The starting design is a nanobody (VHH) modelled against a type III effector from Pseudomonadota. All structures and changes in binding described here are computed, not measured.

Target sequence: MSSSVETLLFALNLMPEVVAFEQVQAVIEEHYDYTPTRFTNGSGDDMVVNEAGTNEGSCKIFAFAKLHKLTDEQTLACFGHFFRDHVLSNPEGDDHANIRTFMRHSLADVHFDGDALKPKAG

Starting nanobody: QWQLVESGGGLVQAGGSLRLSCTASGFTLGGYYMGWYRQTAGNEREWVAYIGKGGTAIYADSVKGRFTISRDNAKNTVYLQMNSLKPEDTAVYYCAAIDSESANGFHWGQGTPVTVSS

Predicted complex (target, then binder):
Amino acid sequence: MSSSVETLLFALNLMPEVVAFEQVQAVIEEHYDYTPTRFTNGSGDDMVVNEAGTNEGSCKIFAFAKLHKLTDEQTLACFGHFFRDHVLSNPEGDDHANIRTFMRHSLADVHFDGDALKPKAG
Amino acid sequence: QWQLVESGGGLVQAGGSLRLSCTASGFTLGGYYMGWYRQTAGNEREWVAYIGKGGTAIYADSVKGRFTISRDNAKNTVYLQMNSLKPEDTAVYYCAAIDSESANGFHWGQGTPVTVSS
């Protein structure tokens, strides 16, 4: 029987378009201890600075993506309807700065000041 | 100069098929997320399909199962295969590239008109 993490990783690999943002958040909450952590996304003048305790959905997704070495496309899929319905449907919009900046850069340009996610014991 | 040029539009009867092409010049498509959008007069552009740098495709619900986006980086071209066309698919179709080297967001082609008659 596969864990919910394994099920999510399978979906991200084979059917990323069915992954829901809420599914990802629930998997993270079930399997990881979260610590609000400062992180930066992107580089140069385009960089978004996220102070600890802000943009926590993005914080969790980017930390999860780094832990599991997700591709950039799998990382975007974790944002679910925020990526597919909000960002893709409004290409010239200025909302969802972390998603839009990530699309111009990559997971390699996301840097954490510490460990936002630690696997739960067991 | 950067250019995206769409082609392959035209008039087709409902139930028919068309294949749109979008060819880039002045830059290499392979480093970009690419999308197709469509627009009717007086309305905002509607997202249709998206293809990532690694080839992952996502579709709007209204076209899922009927349209297929693909890319051929060797030809510097993105395609939209449109099957089972409906009159509501009538629009000007635009391809777009996300500019990964600037903060400008999207680069747009000139558009190719598609008319689906009932």

Residues are numbered sequentially along each chain, not by an antibody scheme. The nanobody's CDR2 loop hydrogen-bonds to target Glu73 through Lys53, Gly54 and Thr56, while its Ile58 rests against target Arg84. Binder Tyr33, Trp47, Tyr50 and Ile98 cover a nonpolar patch formed by target Leu76, Phe83, Leu88 and Met103, all in helices. Binder Tyr37, Phe106 and Trp108 gather around Pro91 in a target loop. This design is the first lead, and every swap is made in the nanobody.

## Design 1: I98T

Q: Ile98 in CDR3 rests against target Met103. Does I98T reduce predicted binding?

A: Yes, it reduces it sharply. Thr98 cannot be placed reliably, so its contacts are unknown. A smaller, more polar side chain probably covers the methionine poorly.

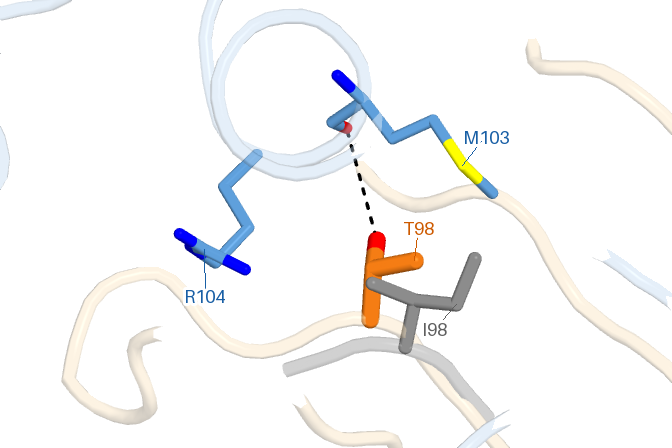
I98T beside target Met103 and Arg104, with the old side chain gray, the new one orange and target residues blue. In every panel, a dashed line is a polar contact in that particular model; only those that persist from model to model count as bonds in the text.

## Design 2: N104G

Q: Asn104 in CDR3 has no consistent contact with the target. True or false: N104G would boost predicted affinity.

A: True, predicted affinity goes up, and this design becomes the current lead. Gly104 only grazes target Glu92, which hardly explains the gain. Asparagine may simply suit this loop poorly.

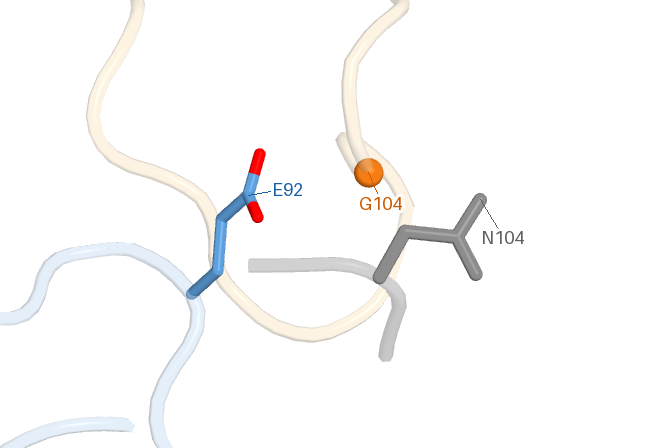
N104G near target Glu92, with the earlier binder laid onto the new pose.

## Design 3: G54Y

Q: Gly54 in CDR2 hydrogen-bonds to target Glu73 through its backbone. How does G54Y fare against the current lead?

A: It is predicted to fare far worse. Tyr54 keeps the bond and adds contact with Glu73, so the contacts do not explain the drop. The turn may need a backbone shape that glycine adopts easily.

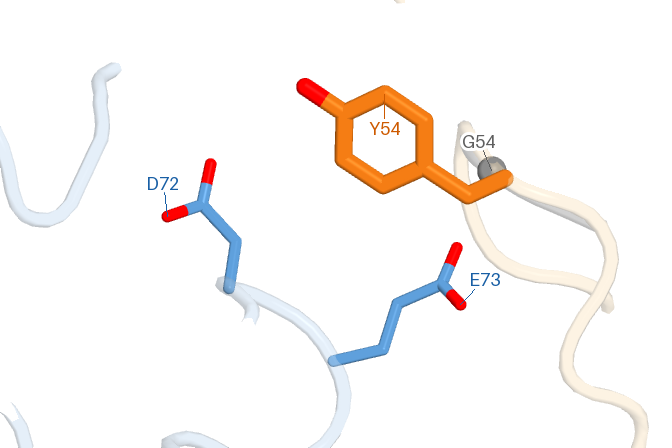
G54Y beside target Asp72 and Glu73.

## Design 4: T56R

Q: Thr56 in CDR2 lies against target Glu73. Does T56R reduce modelled binding?

A: Yes, by a large margin. Although arginine could in principle pair with glutamate, no dependable placement emerges. Its long side chain may not fit where the compact threonine sits.

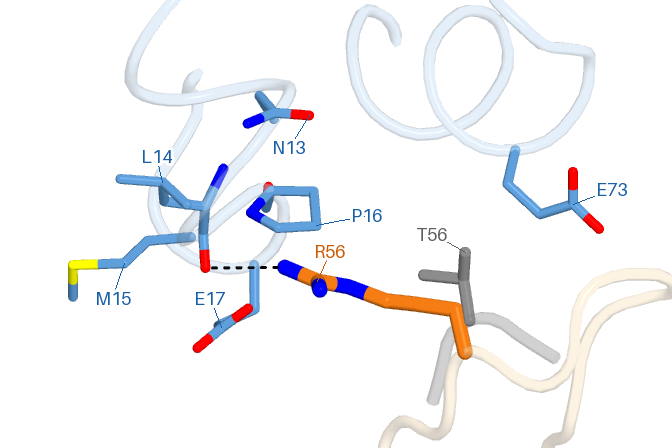
T56R with target Glu73 and the stretch from Asn13 to Glu17.

## Design 5: D99E

Q: Asp99 in CDR3 just brushes target Pro91 and Arg104. True or false: D99E would raise computed affinity.

A: True, computed affinity rises, and the swap is carried forward. Glu99 lies against target Arg100, Met103 and Arg104, forming salt bridges with both arginines, although binder Thr56 loses its packing against target Glu73. The extra methylene probably brings the negative charge within reach of the positive pair.

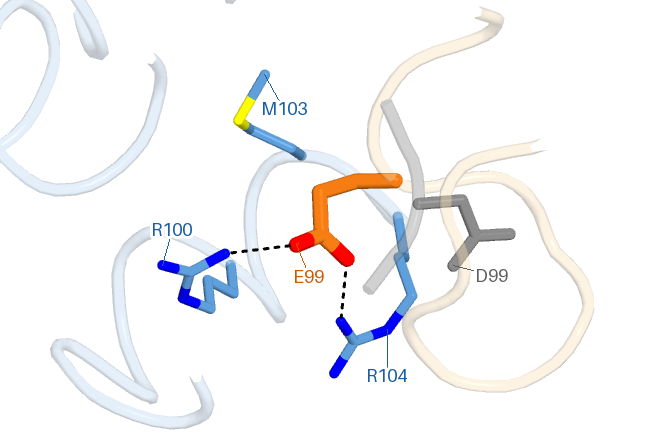
D99E with target Arg100, Met103 and Arg104.

## Design 6: Y50R

Q: Tyr50 in CDR2 presses against target Phe83 and Leu88. How does Y50R compare with the current lead?

A: It fares far worse in the prediction, and where Arg50 would sit is uncertain. Burying a charge against these nonpolar residues is likely to be costly.

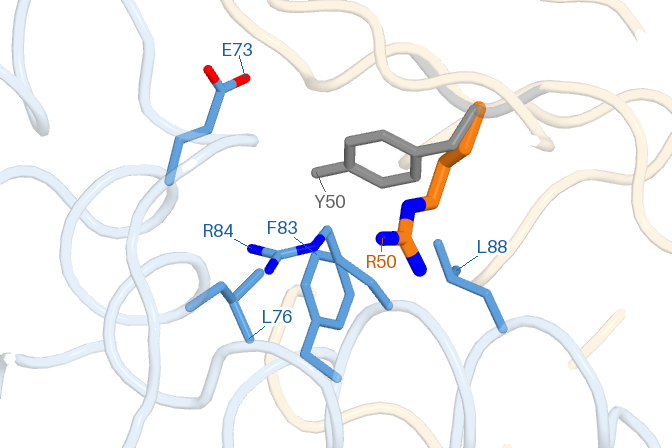
Y50R laid onto the earlier pose, near target Leu76, Phe83 and Leu88.

## Design 7: A103G

Q: Ala103 in CDR3 makes no lasting contact with the target. Does A103G reduce predicted binding?

A: No, it increases it, and the current lead now carries N104G, D99E and A103G. Gly103 makes only glancing contact with target Asp46 and Arg104. The benefit may come from letting the loop settle more comfortably.

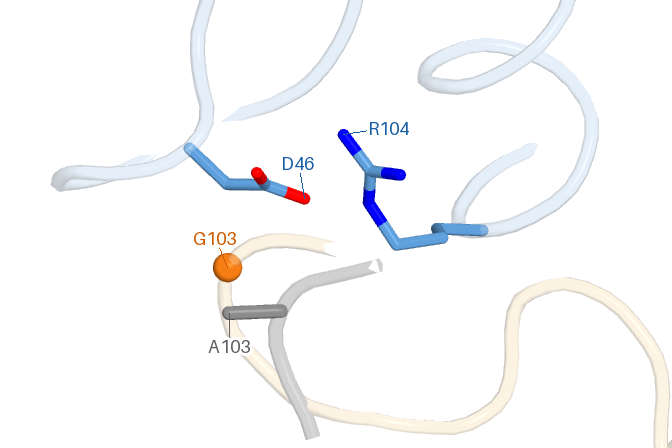
A103G near target Asp46 and Arg104.

## Design 8: K53T

Q: Lys53 in CDR2 makes a backbone hydrogen bond to target Glu73. True or false: K53T would strengthen predicted binding.

A: False; predicted binding falls steeply. Thr53 keeps the same bond, leaving the loss unexplained by contacts. Lysine's length or positive charge may matter beside this acidic part of the target.

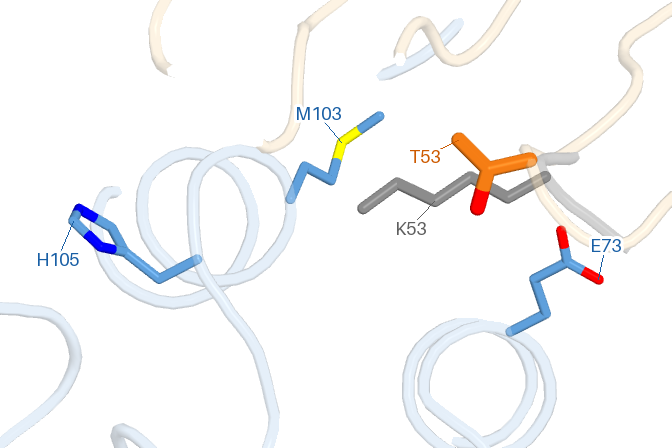
K53T with target Glu73, Met103 and His105.

## Design 9: I98E

Q: Ile98 in CDR3 still leans on target Met103. Briefly, how does I98E fare against the current lead?

A: Its computed binding is far worse, and Glu98 has no reliable placement. Together with the threonine result, this suggests that the position needs a nonpolar side chain against the methionine.

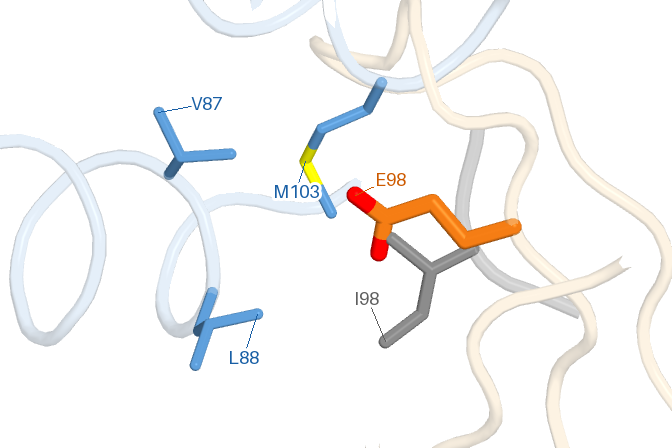
I98E laid onto the earlier pose, near target Val87, Leu88 and Met103.

## Design 10: G104Q

Q: In the current lead, CDR3 Gly104 lightly touches target Arg104. Does G104Q reduce predicted binding?

A: No, predicted binding holds, and the current lead keeps glycine. Gln104 finds no regular partner on the target. Glycine is apparently not essential, perhaps because a flexible polar side chain can sit in water.

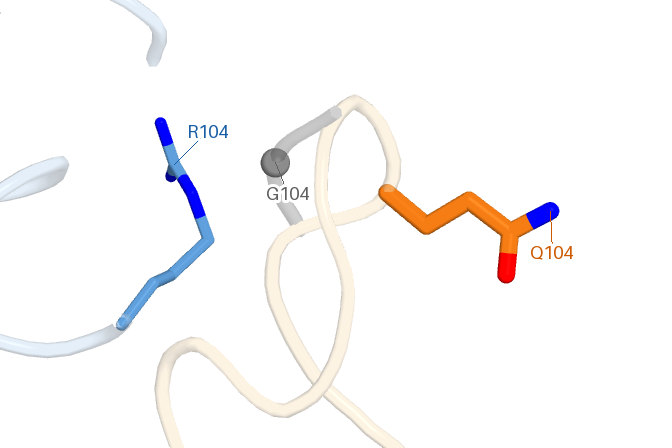
G104Q near target Arg104.

## Design 11: G104L

Q: The same Gly104 only skims target Arg104. True or false: G104L would boost modelled affinity.

A: False; modelled affinity drops a long way. Leu104 makes no consistent target contact. Binder Thr56 regains packing against target Glu73, but binder Glu99 loses its contact and salt bridge with target Arg100. A hydrophobic side chain here may rearrange CDR3 at that bridge's expense.

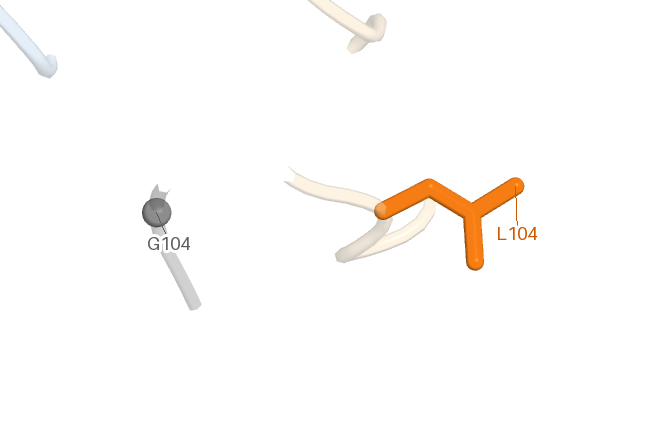
G104L with the earlier binder laid onto the new pose and no target residue close enough to draw.

## Design 12: Y50M

Q: Tyr50 in CDR2 covers target Phe83 and Leu88. How does Y50M fare beside the current lead?

A: It is predicted to fare about equally, so tyrosine stays. Met50 covers the same pair, suggesting that nonpolar bulk matters more than a ring. Elsewhere, binder Tyr33 meets target Glu73 and binder Lys53 hydrogen-bonds to the backbones of target Met103 and His105, while binder Tyr37 slips off target Pro91.

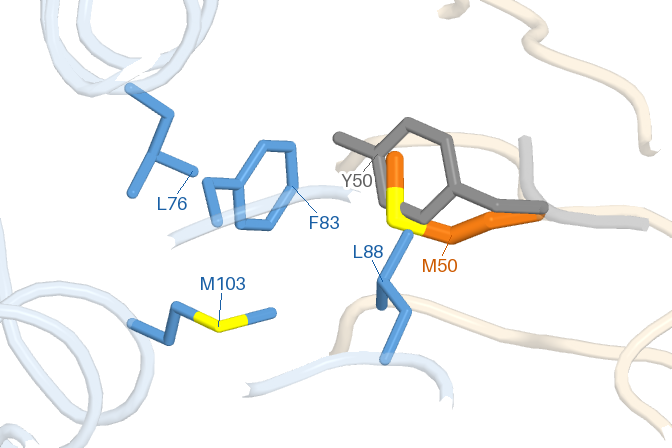
Y50M with target Leu76, Phe83, Leu88 and Met103.

## Design 13: K53H

Q: The backbone of CDR2 Lys53 bonds to target Glu73. Does K53H reduce computed binding?

A: Yes, greatly. His53 keeps the bond, and binder Thr56 and Phe106 gain packing against target Glu73 and Glu92, respectively. However, binder Ile98 leaves target Met103, binder Glu99 loses its bridge to target Arg100, and binder Glu101 approaches the like charge of target Asp72. As threonine also fares badly, a long, positive side chain may help seat the nanobody.

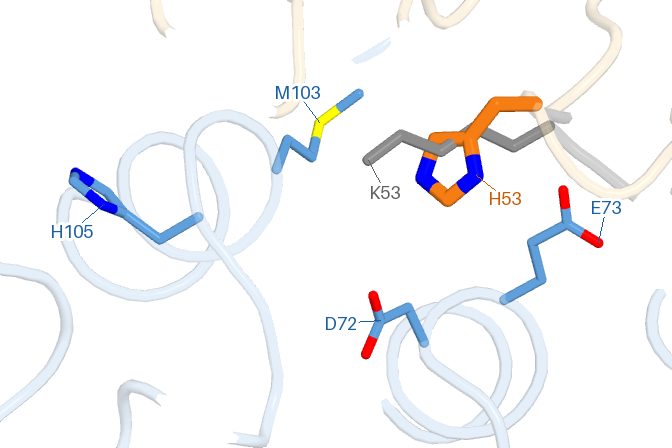
K53H with target Asp72, Glu73, Met103 and His105.

## Design 14: I58Y

Q: Ile58 in CDR2 sits against target Arg84. True or false: I58Y would improve predicted affinity.

A: False; predicted affinity is much lower. Tyr58 reaches target Glu17 and Phe83 as well as Arg84, and binder Tyr50 and Trp108 also gain contacts. Yet binder Glu99 parts from target Arg100 and Met103. The larger ring may tilt the nanobody, pulling CDR3 from its partners.

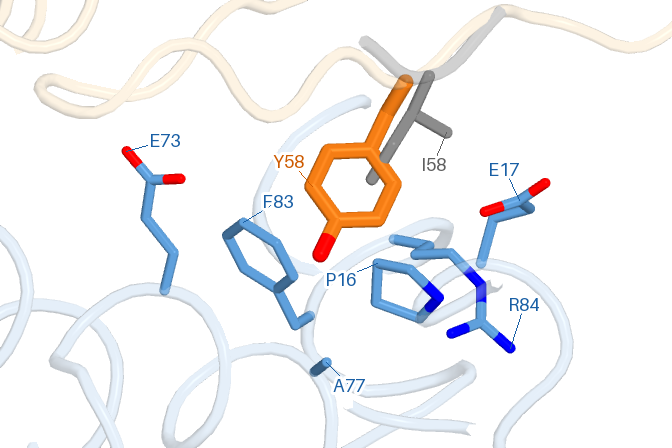
I58Y among target residues including Glu17, Phe83 and Arg84.

## Design 15: Y50W

Q: Tyr50 in CDR2 rests on target Phe83 and Leu88. In short, how does Y50W compare with the current lead?

A: It is expected to bind far worse. Trp50 adds contact with target Leu76, and binder Thr56 and Trp108 gain contacts too, but binder Glu99 again loses target Arg100 and Met103. The site seems to have room for tyrosine or methionine, whereas tryptophan may shift the interface.

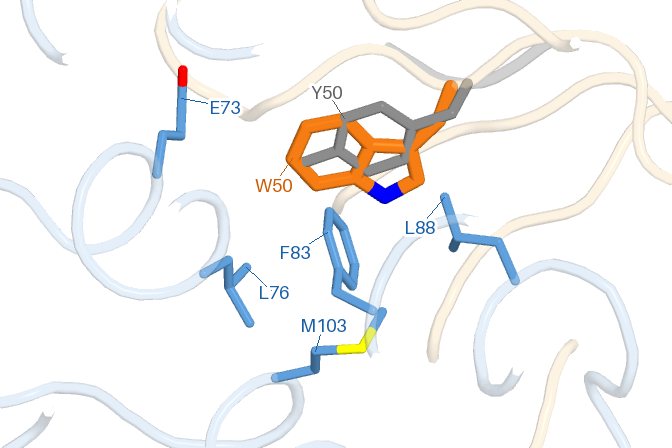
Y50W among target residues including Leu76, Phe83 and Leu88.

## Design 16: F106Y

Q: Phe106 in CDR3 lies against target Pro91. Does F106Y reduce modelled binding?

A: No, modelled binding holds, and the current lead is unchanged. Tyr106 meets the same proline. The ring probably does the work, with the added hydroxyl making little difference.

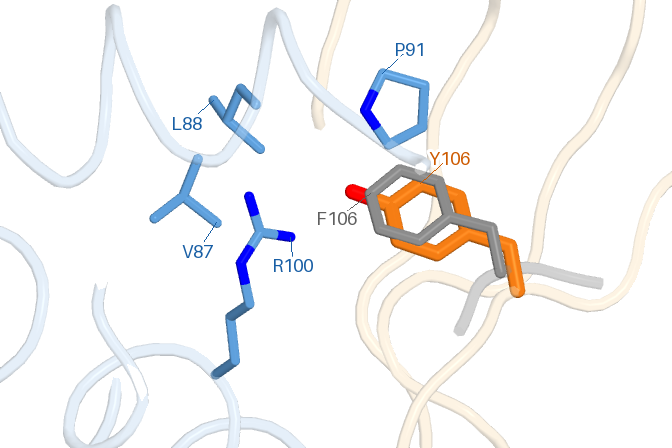
F106Y with target Val87, Leu88, Pro91 and Arg100.

## Design 17: T56V

Q: In the current lead, CDR2 Thr56 hydrogen-bonds to target Glu73. True or false: T56V would boost predicted affinity.

A: False; predicted affinity stays about level, and threonine remains. Val56 trades the hydrogen bond for close contact with target Pro16 and Glu73. Set beside the arginine result, this suggests that compact shape matters more than the hydroxyl.

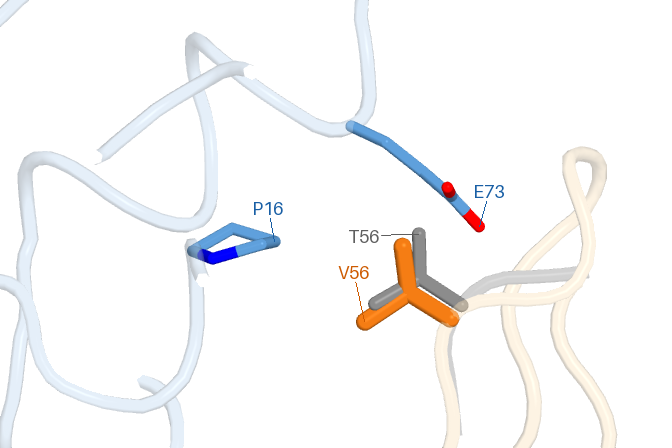
T56V with target Pro16 and Glu73.

## Design 18: E99R

Q: Glu99 in CDR3 touches target Met103 and forms salt bridges with target Arg100 and Arg104. How does E99R fare against the current lead?

A: It is predicted to fare worse. Arg99 keeps contact only with target Arg104 and loses both bridges, although binder Lys53 gains one with target Asp72. Placing a positive charge beside the arginines probably replaces attraction with repulsion.

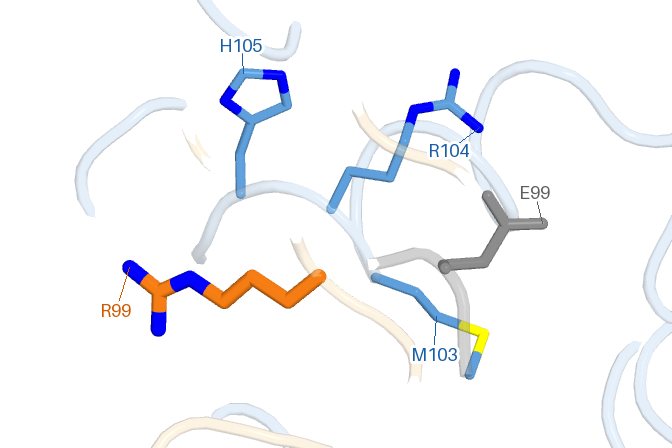
E99R near target Met103, Arg104 and His105, with the earlier binder laid onto the new pose.

## Design 19: G104W

Q: Gly104 in CDR3 makes faint contact with target Arg104. Does G104W reduce predicted binding?

A: Yes, severely. Trp104 itself only grazes that arginine. Binder Ile58 gains contact with target Glu17, but binder Thr56 loses its hydrogen bond to target Glu73, and binder Glu99 separates from target Arg100. As with leucine, hydrophobic bulk may distort the loop.

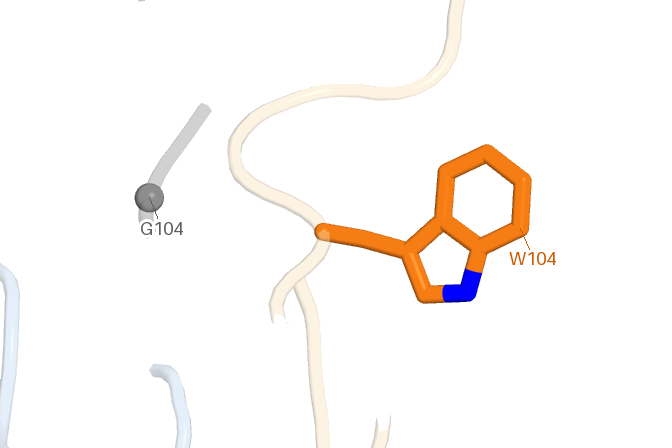
G104W with the earlier binder laid onto the new pose and no target residue near enough to show.

## What the predictions favor

The best design overall is design 7, which combines D99E, A103G and N104G. It is predicted to bind far better than the start, and its interface is modelled with confidence.

Final nanobody: QWQLVESGGGLVQAGGSLRLSCTASGFTLGGYYMGWYRQTAGNEREWVAYIGKGGTAIYADSVKGRFTISRDNAKNTVYLQMNSLKPEDTAVYYCAAIESESGGGFHWGQGTPVTVSS

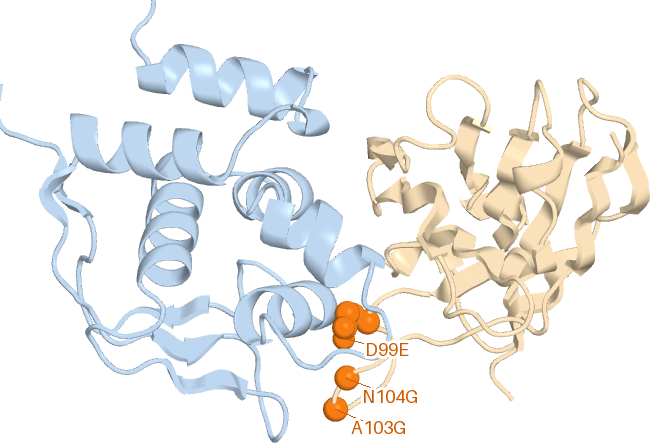
The whole final complex, with the target pale blue, the binder pale orange and the swaps D99E, A103G and N104G as orange spheres.

The predictions favor a binder that covers target Leu76, Phe83, Leu88 and Met103 with largely nonpolar side chains of suitable size. Alongside binder Tyr33 and Trp47, that means isoleucine at 98 and tyrosine or methionine at 50. Target Pro91 is met by the rings of binder Tyr37, Trp108 and either phenylalanine or tyrosine at 106. Binder positions 33, 37, 47 and 108 are never varied, so their roles rest on modelled contacts alone.

Around this core, the predictions favor glutamate at binder position 99, long enough to pair with target Arg100 and Arg104. Nearby in CDR3, they favor glycine at 103 and glycine or glutamine at 104. The CDR2 loop facing target Glu73 does best with Lys53, Gly54 and a compact threonine or valine at 56, while binder Ile58 suits target Arg84.

In the binder, the predictions disfavor polar or charged residues at 98, arginine at 50, 56 or 99, and shorter replacements for Lys53. They also disfavor added bulk at 50, 54 and 58, and large hydrophobic side chains at 104. Several bulky swaps gain contacts while losing the salt bridge to target Arg100, so a new contact is best judged by what happens across the whole interface.